# Substitutions in an antibody Fv directed at a helix-turn-helix protein

The starting design is an antibody Fv that sits across two alanine-rich helical stretches of its target, a helix-turn-helix family protein. Nothing here is measured: structures and outcomes alike are computed predictions.

Target sequence: MGGVGTGNREGRTVTSEPTLENVRMGDDSKWVPQRVTEADVEIGQALAAARERAGMQVREAAEASGIDKSVVTRIELGQRPCRVAELAALADAYGVDRVALFHAATAEI

Starting design: VH: EVQLVQSGAEVKKPGSSVKVSCKASGYTFNIRPISWVRQAPGQGLEWMGVIRFYNGKTNYAQKFQGRVTITADESTSTAYMELSSLRSEDTAVYYCARYGPPGPDGGYYWGQGTLVTVSS VL: NFMLTQPHSVSESPGKTVTISCTRSSGSILYGFGQWYQQRPGSAPTTVIYEGSKRPSGVPDRFSGSIDSSSNSASLTISGLKTEDEADYYCQSFDFKTRLDVFGGGTKLTVL

A model of the two together, with the target as the first chain:
Amino acid sequence: MGGVGTGNREGRTVTSEPTLENVRMGDDSKWVPQRVTEADVEIGQALAAARERAGMQVREAAEASGIDKSVVTRIELGQRPCRVAELAALADAYGVDRVALFHAATAEI
Amino acid sequence: EVQLVQSGAEVKKPGSSVKVSCKASGYTFNIRPISWVRQAPGQGLEWMGVIRFYNGKTNYAQKFQGRVTITADESTSTAYMELSSLRSEDTAVYYCARYGPPGPDGGYYWGQGTLVTVSS
Amino acid sequence: NFMLTQPHSVSESPGKTVTISCTRSSGSILYGFGQWYQQRPGSAPTTVIYEGSKRPSGVPDRFSGSIDSSSNSASLTISGLKTEDEADYYCQSFDFKTRLDVFGGGTKLTVL
């Protein structure tokens, strides 16, 4: 059972972000919690490895992709799903073909 | 033009250390990591490790962990590989290489190689 | 970690086509952004294929790369074989879990 820090064998979703009780609905709040899965953890780990292979810190990846730094961090930790457009932007930032990064990121799903 | 120029050949005794340099030049060159690969006579390519200029972080192949130290000087765009406790089986050509971006410049760009001979 | 296995040698006549295989022992070959290098005697390697199938500038289009997921292998194909293609060829794959590069053992291509 190596390779997963606190891994769960089954399809249980893991997140460290605080869960809001019922999303607060109103004009001053547009935030809605996003559901994450084991697939998002795998994708995040692969995206972190790709960033490290490109020799970039998270801040640099954020600047080059136009994705907020905290969002890049949460994606890599599997705490937020990566949108397809964000995957494309990260591939461009890392100097990697978009299809190749998609394959690498999804190979374990 | 992207170039990686390495220091000259060296002859070393067992138990000593060697430090090989790799100077990178070209447009926007200092943001890409430098990898080190060696090739013993008549043998294949063996990846040793990598350094990133930005933060100096390294990854080493387990075989070399504890004997290899890879460093970089961002101001001169130069990476260094030091291998300690040399043995005769460390006789090899040592290459530096860097990943290029995707497109026509992709893959590794390779230095010319540095022959290190370890003999008693 | 995994190994990349290549045939030790292949040979073929000028003008013909040769294919060099590279089989990954564990985990999917799709993981690693496959690369192919050519090394002539006494020279540093040069890239002929990156990201599985792409050619760097200056590499003739008779060099092609492909992936076969059913056999978990990458292939380098050289058509219209020329005597100058005689060299050693290495495949490479990146291991996203260990963050290390892995090279194949190399294939000596002889052009008869």
């Amino acid at each position: 059972m190596g390779g997963v820090g606190t891994g769960n064998r089954e399809g249980r979703t893991v997140t460290s972000e605080p869960t809001l009780e019922n999303v607060r609905m109103g004009d001053d709040s547009k935030w809605v919690p996003q559901r994450v899965t084991e697939a998002d953890v795998e994708i995040g780990q692969a995206l972190a490895a790709a960033r490290e292979r490109a020799g970039m810190q998270v801040r640099e990846a954020a600047e080059a992709s136009g994705i907020d730094k905290s969002v890049v961090t949460r994606i890599e930790l599997g705490q937020r799903p990566c949108r397809v457009a964000e995957l494309a932007a990260l591939a461009d930032a890392y100097g990697v073909d978009r299809v190749a990064l998609f394959h690498a990121a999804t190979a374990e799903i | 033009e992207v170039q990686l120029v390495q220091s000259g050949a060296e002859v070393k005794k067992p138990g000593s250390s060697v430090k090989v340099s790799c100077k990178a030049s070209g447009y926007t060159f200092n943001i890409r990591p430098i990898s080190w690969v060696r090739q013993a006579p008549g043998q294949g390519l063996e990846w040793m490790g990598v350094i990133r200029f930005y933060n100096g972080k390294t990854n080493y192949a387990q075989k070399f962990q504890g004997r290899v130290t890879i460093t970089a000087d961002e101001s001169t765009s130069t990476a260094y590989m030091e291998l300690s406790s040399l043995r005769s089986e460390d006789t090899a050509v040592y290459y530096c290489a860097r990943y290029g971006p995707p497109g026509p410049d992709g893959g590794y760009y390779w230095g010319q190689g540095t022959l290190v001979t370890v003999s008693s | 970690n995994f190994m990349l296995t290549q045939p030790h040698s292949v040979s073929e006549s000028p003008g013909k086509t040769v294919t060099i295989s590279c089989t990954r022992s564990s985990g999917s070959i799709l993981y690693g952004f496959g690369q192919w290098y050519q090394q002539r005697p006494g020279s540093a390697p040069t890239t002929v294929i990156y990201e599985g199938s792409k050619r760097p500038s200056g590499v003739p289009d008779r060099f092609s790369g492909s992936i076969d997921s059913s056999s978990n292998s990458a292939s380098l194909t050289i058509s219209g074989l020329k005597t100058e293609d005689e060299a050693d060829y290495y495949c490479q794959s990146f291991d996203f879990k260990t963050r290390l590069d892995v090279f194949g053992g190399g294939t000596k291509l002889t052009v008869l």

Numbering is sequential along each chain. H: and L: mark the binder's heavy and light chains, and unprefixed residues belong to the target.

The light chain lays L:F33, L:F94 and L:F96 against the helices, while L:R99 forms a salt bridge with E52. From the heavy chain, H:Y99 hydrogen-bonds to R53, and H:P33, H:R52 and H:Y54 gather around the loop at G55. Each trial is compared with the reference, the best design so far.

## Trial 1. L:L30->R

L:L30, in CDR-L1, only grazes H103 and A104. With arginine here, predicted affinity is compromised. The variant cannot be placed reliably, so a poor fit between the new charge and this helical surface is only an inference.

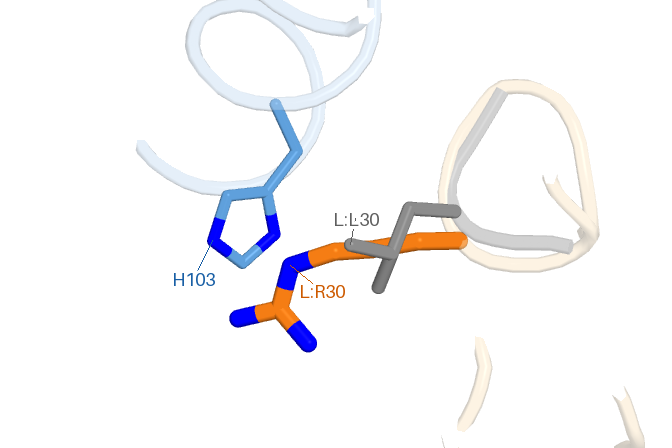
L:L30->R near H103, with the old side chain gray, the new one orange and the target blue. In every panel, a dashed line is a polar contact in that particular model; a bond that most other predictions lack is treated as absent in the text.

## Trial 2. H:R52->K and L:F96->R

H:R52, in CDR-H2, hydrogen-bonds to the E52 backbone and rests against G55. L:F96, in CDR-L3, covers A46, A49, A50 and A104. According to the structural model, the pair decreases binding. No dependable pose emerges. Placing a charge on an alanine patch is the likelier cause, although the two substitutions are not separated.

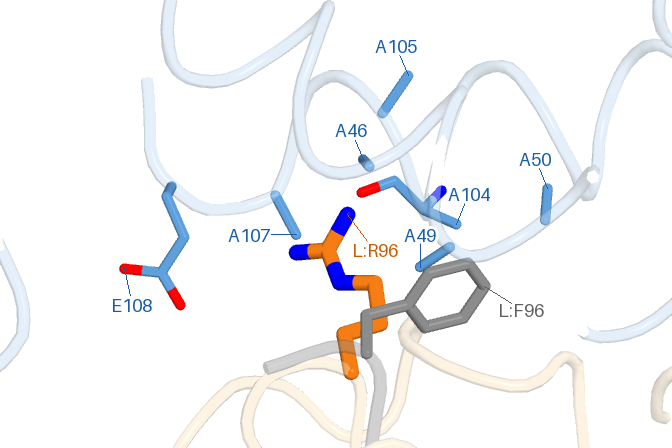
L:F96->R with target residues including A46, A49, A50 and A104.

## Trial 3. L:R99->N

L:R99, in CDR-L3, lies against A49 and pairs with E52. The computed verdict on asparagine is detrimental. Its placement is uncertain, but a short, neutral amide cannot form the salt bridge, which plausibly explains the loss.

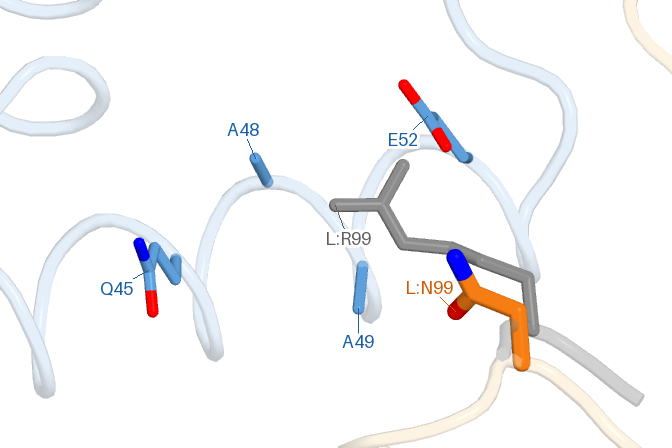
L:R99->N beside Q45, A48, A49 and E52.

## Trial 4. H:G103->R

H:G103, in CDR-H3, has no persistent contact with the target. Arginine improves predicted affinity, and the variant becomes the reference. The new side chain makes no lasting contact either, but H:R32 gains a hydrogen bond to the G55 backbone and a salt bridge with E60. The benefit appears indirect, perhaps because replacing glycine restricts the loop's conformations.

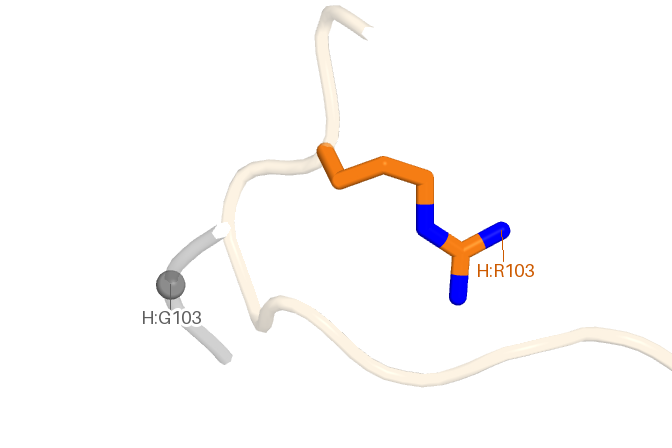
H:G103->R, with no target residue near enough to draw.

## Trial 5. H:Y54->E and L:S28->I

In the reference, H:Y54 of CDR-H2 lies over G55, M56 and Q57, while L:S28 of CDR-L1 has no settled contact. The model indicates a large increase in binding, and both substitutions are carried forward.

H:E54 keeps the Q57 contact and forms a salt bridge with R51, despite the like charge of E52 nearby. L:I28 brushes H103 and A107. Elsewhere, H:K57 pairs with E52, L:L30 settles against A104, L:Y31 moves from A104 and A107 to A100, and the bridge from H:R32 to E60 disappears. Better charge pairing and a reseated CDR-L1 may both contribute, but neither substitution can be credited alone.

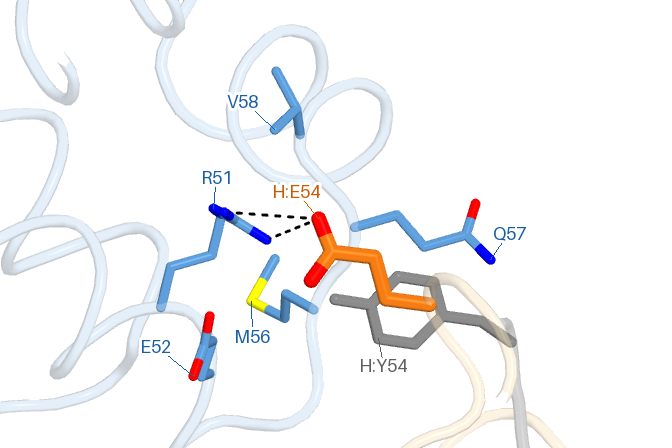
H:Y54->E among R51, E52, M56, Q57 and V58.

## Trial 6. L:G32->S

L:G32, in CDR-L1, makes marginal contact with A100. Serine is predicted to be detrimental. It touches A100 just as lightly, while L:Y31 loses that residue and L:K97 switches its salt bridge from E42 to E108. These changes offer no clear explanation, though the loop may favor a backbone shape more accessible to glycine.

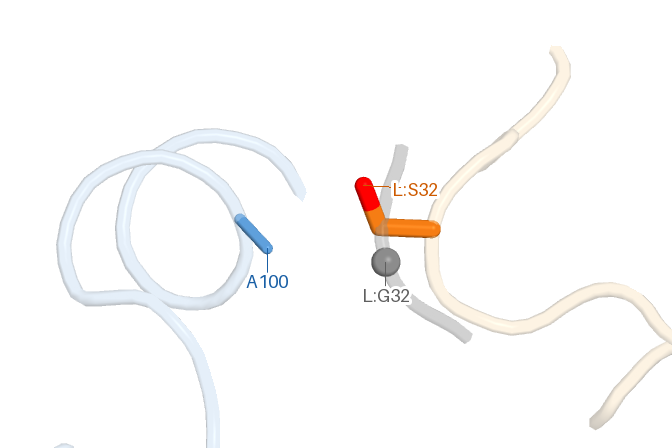
L:G32->S next to A100.

## Trial 7. H:F53->I

H:F53, in CDR-H2, only skims Q57. With isoleucine, predicted affinity is severely compromised. The new residue holds no steady contact, and the binder shifts. H:I31, H:R32 and H:P101 gain contacts, but H:K57 loses its bridge to E52, H:Y99 its packing against R53, and L:L30 its hold on A104. The ring may support the loop in a way that a beta-branched side chain cannot.

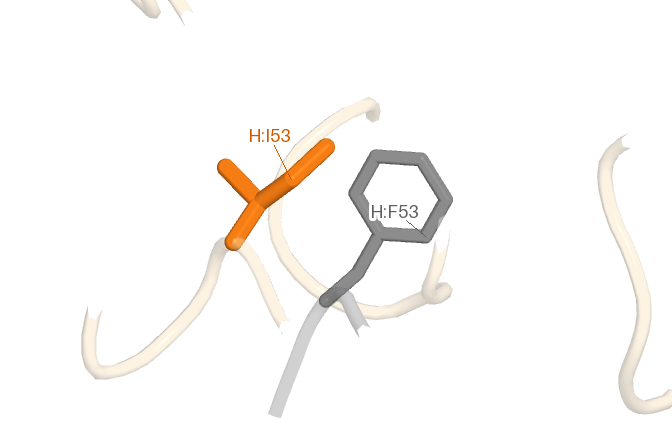
H:F53->I, with no target residue within drawing range.

## Trial 8. L:F33->R

L:F33, in CDR-L1, nestles among R53, V96, A100, L101 and A104. According to the model, arginine greatly decreases binding. No trustworthy arrangement is found. A positive charge probably suits neither this largely nonpolar site nor the neighboring R53.

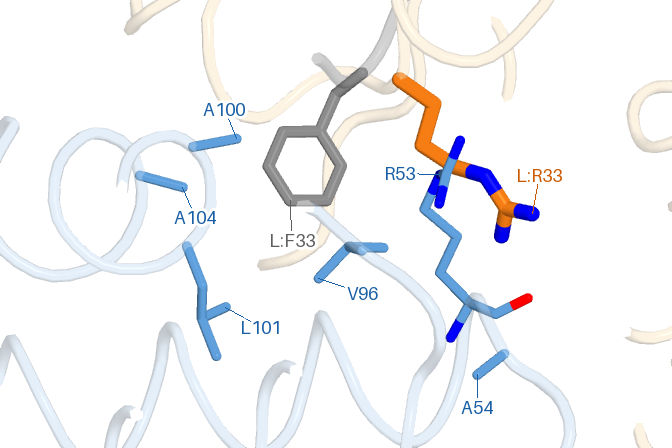
L:F33->R amid R53, A54, V96, A100, L101 and A104.

## Trial 9. L:I29->N

L:I29, in CDR-L1, scarcely reaches H103. The computed verdict on asparagine is strongly detrimental. L:N29 meets A104 in a shifted pose, while L:L30 loses A104, L:F33 loses R53 and the H:K57 bridge breaks. Isoleucine may act as a hydrophobic brace that positions its neighbors.

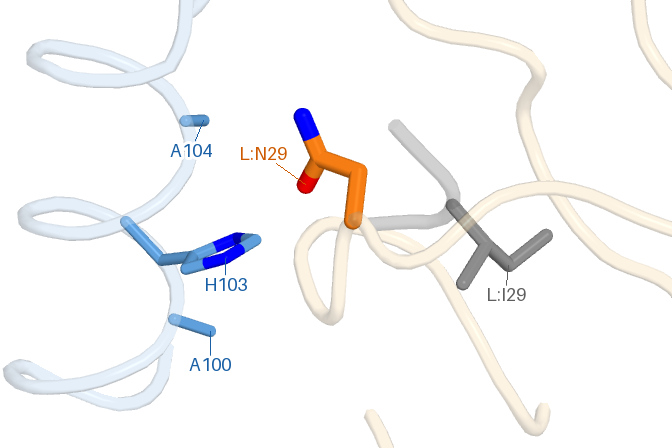
L:I29->N near A100, H103 and A104.

## Trial 10. H:R32->Y and H:E54->L

H:R32, in CDR-H1, lightly touches A54, G55 and M56, while H:E54 pairs with R51 and contacts Q57. Predicted affinity for the double substitution falls sharply. H:Y32 grazes A54, and H:L54 covers G55, M56 and Q57 but cannot pair with R51. The bridge from H:K57 to E52 also goes. Nonpolar contact seems a poor exchange for these charge pairs, although either substitution could be responsible.

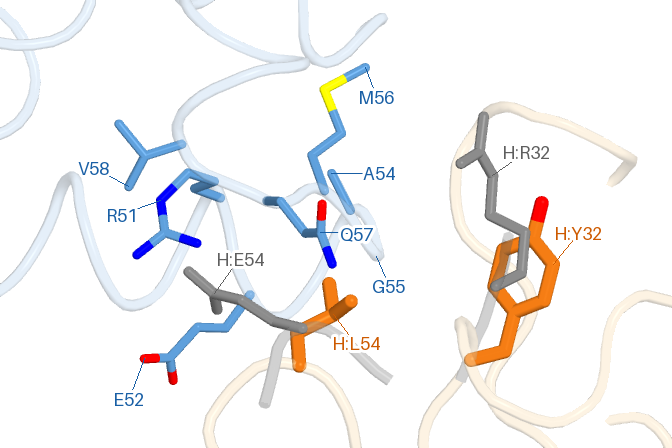
H:R32->Y and H:E54->L with target residues including R51, E52, G55, M56 and Q57.

## Trial 11. H:Y99->Q and L:F33->M

H:Y99, in CDR-H3, leans on R53, and L:F33 spans R53 and the nonpolar patch around A100. In the model, this pair decreases binding substantially. The pose moves, and H:Q99 hydrogen-bonds to the side chain and backbone of R53, but L:M33 keeps no stable contact. Loss of the phenylalanine ring is a likely cause, consistent with trial 8, though its effect is not isolated here.

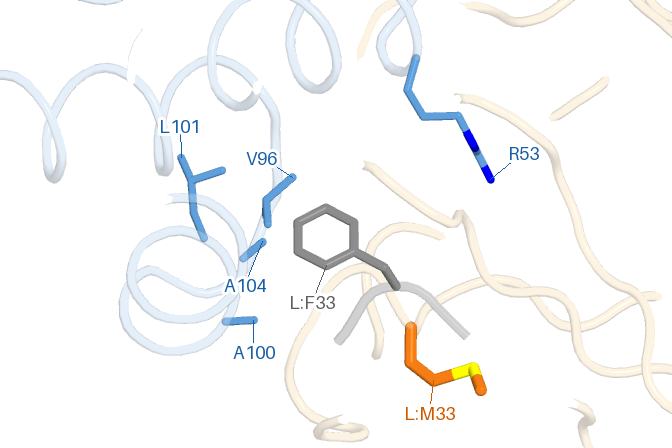
L:F33->M with R53, V96, A100, L101 and A104.

## Trial 12. L:L30->D

L:L30 now rests against H103 and A104. Aspartate is predicted to be highly detrimental. It disengages from the target, and despite some gains elsewhere, the bridges from H:K57 to E42's helical neighbor E52 and from L:K97 to E42 are lost. Since arginine also fares worse here, the position probably needs a nonpolar side chain rather than either charge.

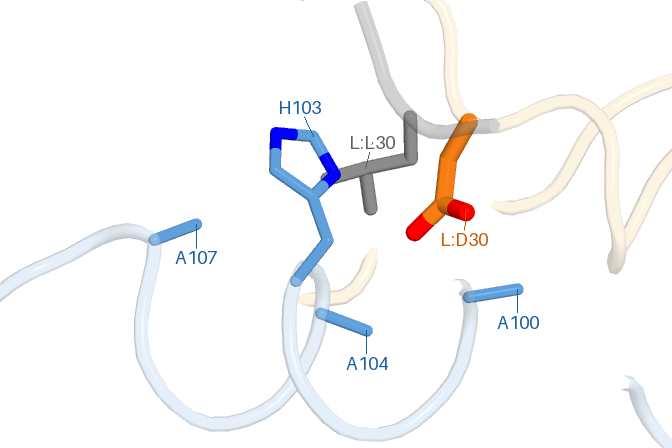
L:L30->D alongside A100, H103, A104 and A107.

## Trial 13. L:Y31->G

L:Y31, in CDR-L1, lies against D97 and A100. With glycine, expected affinity is heavily compromised. L:G31 only brushes H103, A104 and A107, while L:L30 loses A104, L:F33 loses R53 and the H:K57 bridge opens. Removing the ring and freeing the backbone probably unsettles the loop.

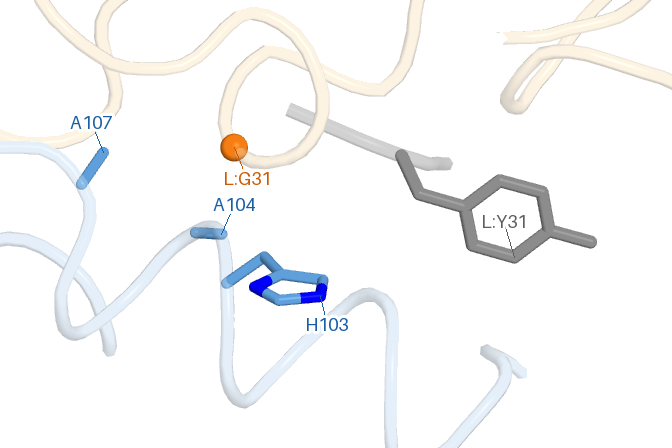
L:Y31->G near H103, A104 and A107.

## Trial 14. L:F96->A

L:F96 spans both helices through A46, A49, A50 and A104. According to the model, alanine greatly decreases binding. The variant has no reliable pose, but a methyl group is presumably too small to cover this patch. Unlike trial 2, this trial isolates the position.

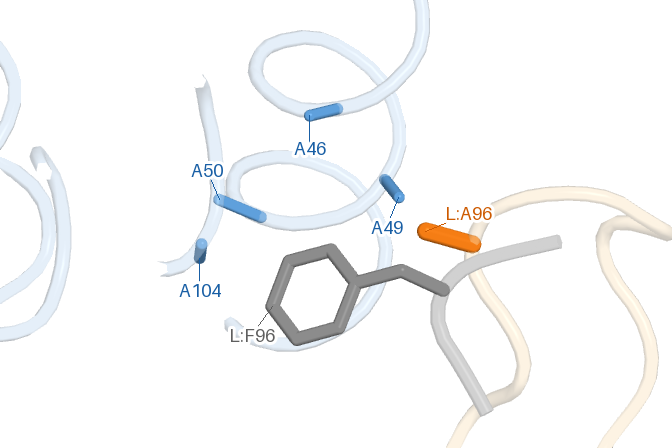
L:F96->A facing A46, A49, A50 and A104.

## Trial 15. L:G34->V

L:G34, in CDR-L1, follows L:F33 and makes no sustained target contact. The computed verdict on valine is beneficial, and the substitution is retained. Valine also stays clear of the target, and the only contact change is that L:Y31 leaves A100. The contacts do not explain the gain, though firmer packing within the binder is possible.

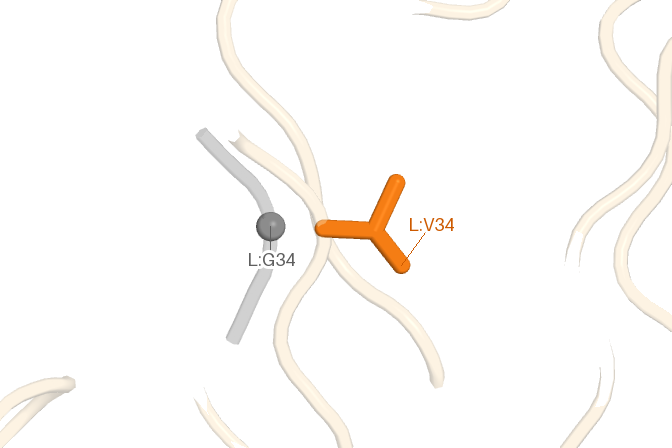
L:G34->V, with no target residue close enough to show.

## The best design and what the predictions favor

The best design carries H:Y54->E, H:G103->R, L:S28->I and L:G34->V. Its predicted binding is far better than that of the start, and its interface is modelled with confidence.

Final design: VH: EVQLVQSGAEVKKPGSSVKVSCKASGYTFNIRPISWVRQAPGQGLEWMGVIRFENGKTNYAQKFQGRVTITADESTSTAYMELSSLRSEDTAVYYCARYGPPRPDGGYYWGQGTLVTVSS VL: NFMLTQPHSVSESPGKTVTISCTRSSGIILYGFVQWYQQRPGSAPTTVIYEGSKRPSGVPDRFSGSIDSSSNSASLTISGLKTEDEADYYCQSFDFKTRLDVFGGGTKLTVL

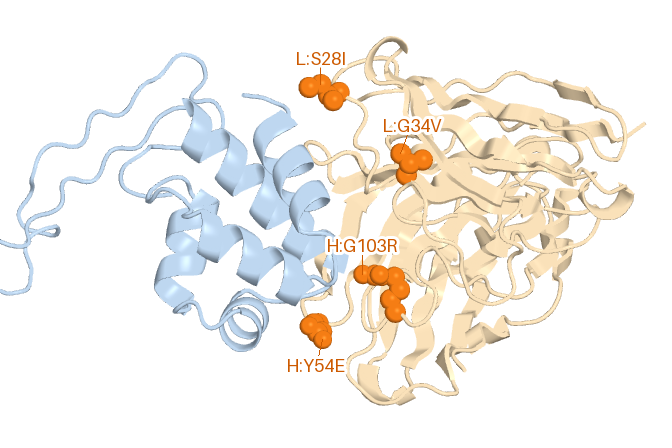
The final complex, with the target pale blue, the binder pale orange and side chains that differ from the start as orange spheres.

The predictions favor large aromatic side chains against the target's alanine-rich helices: L:F96 over A46, A49, A50 and A104, and L:F33 between R53 and the patch around A100. Nonpolar L:L30 extends this surface to H103. L:F94 and H:Y99 also contact R53, although neither is varied alone.

Around this core, complementary charge is favored, with L:R99 and H:K57 both pairing with E52. Glutamate at H:54 belongs to the best combination, but it is only changed alongside other residues, and in the final model it engages Q57 rather than R51.

Residues with little target contact also matter, probably by shaping the loops. The predictions prefer aromatic H:F53 and L:Y31, hydrophobic L:I29 and glycine at L:32, but arginine at H:103 and valine at L:34 over glycine. They disfavor placing charge on the nonpolar patch, removing its aromatic cover, or giving up the salt bridges to E52.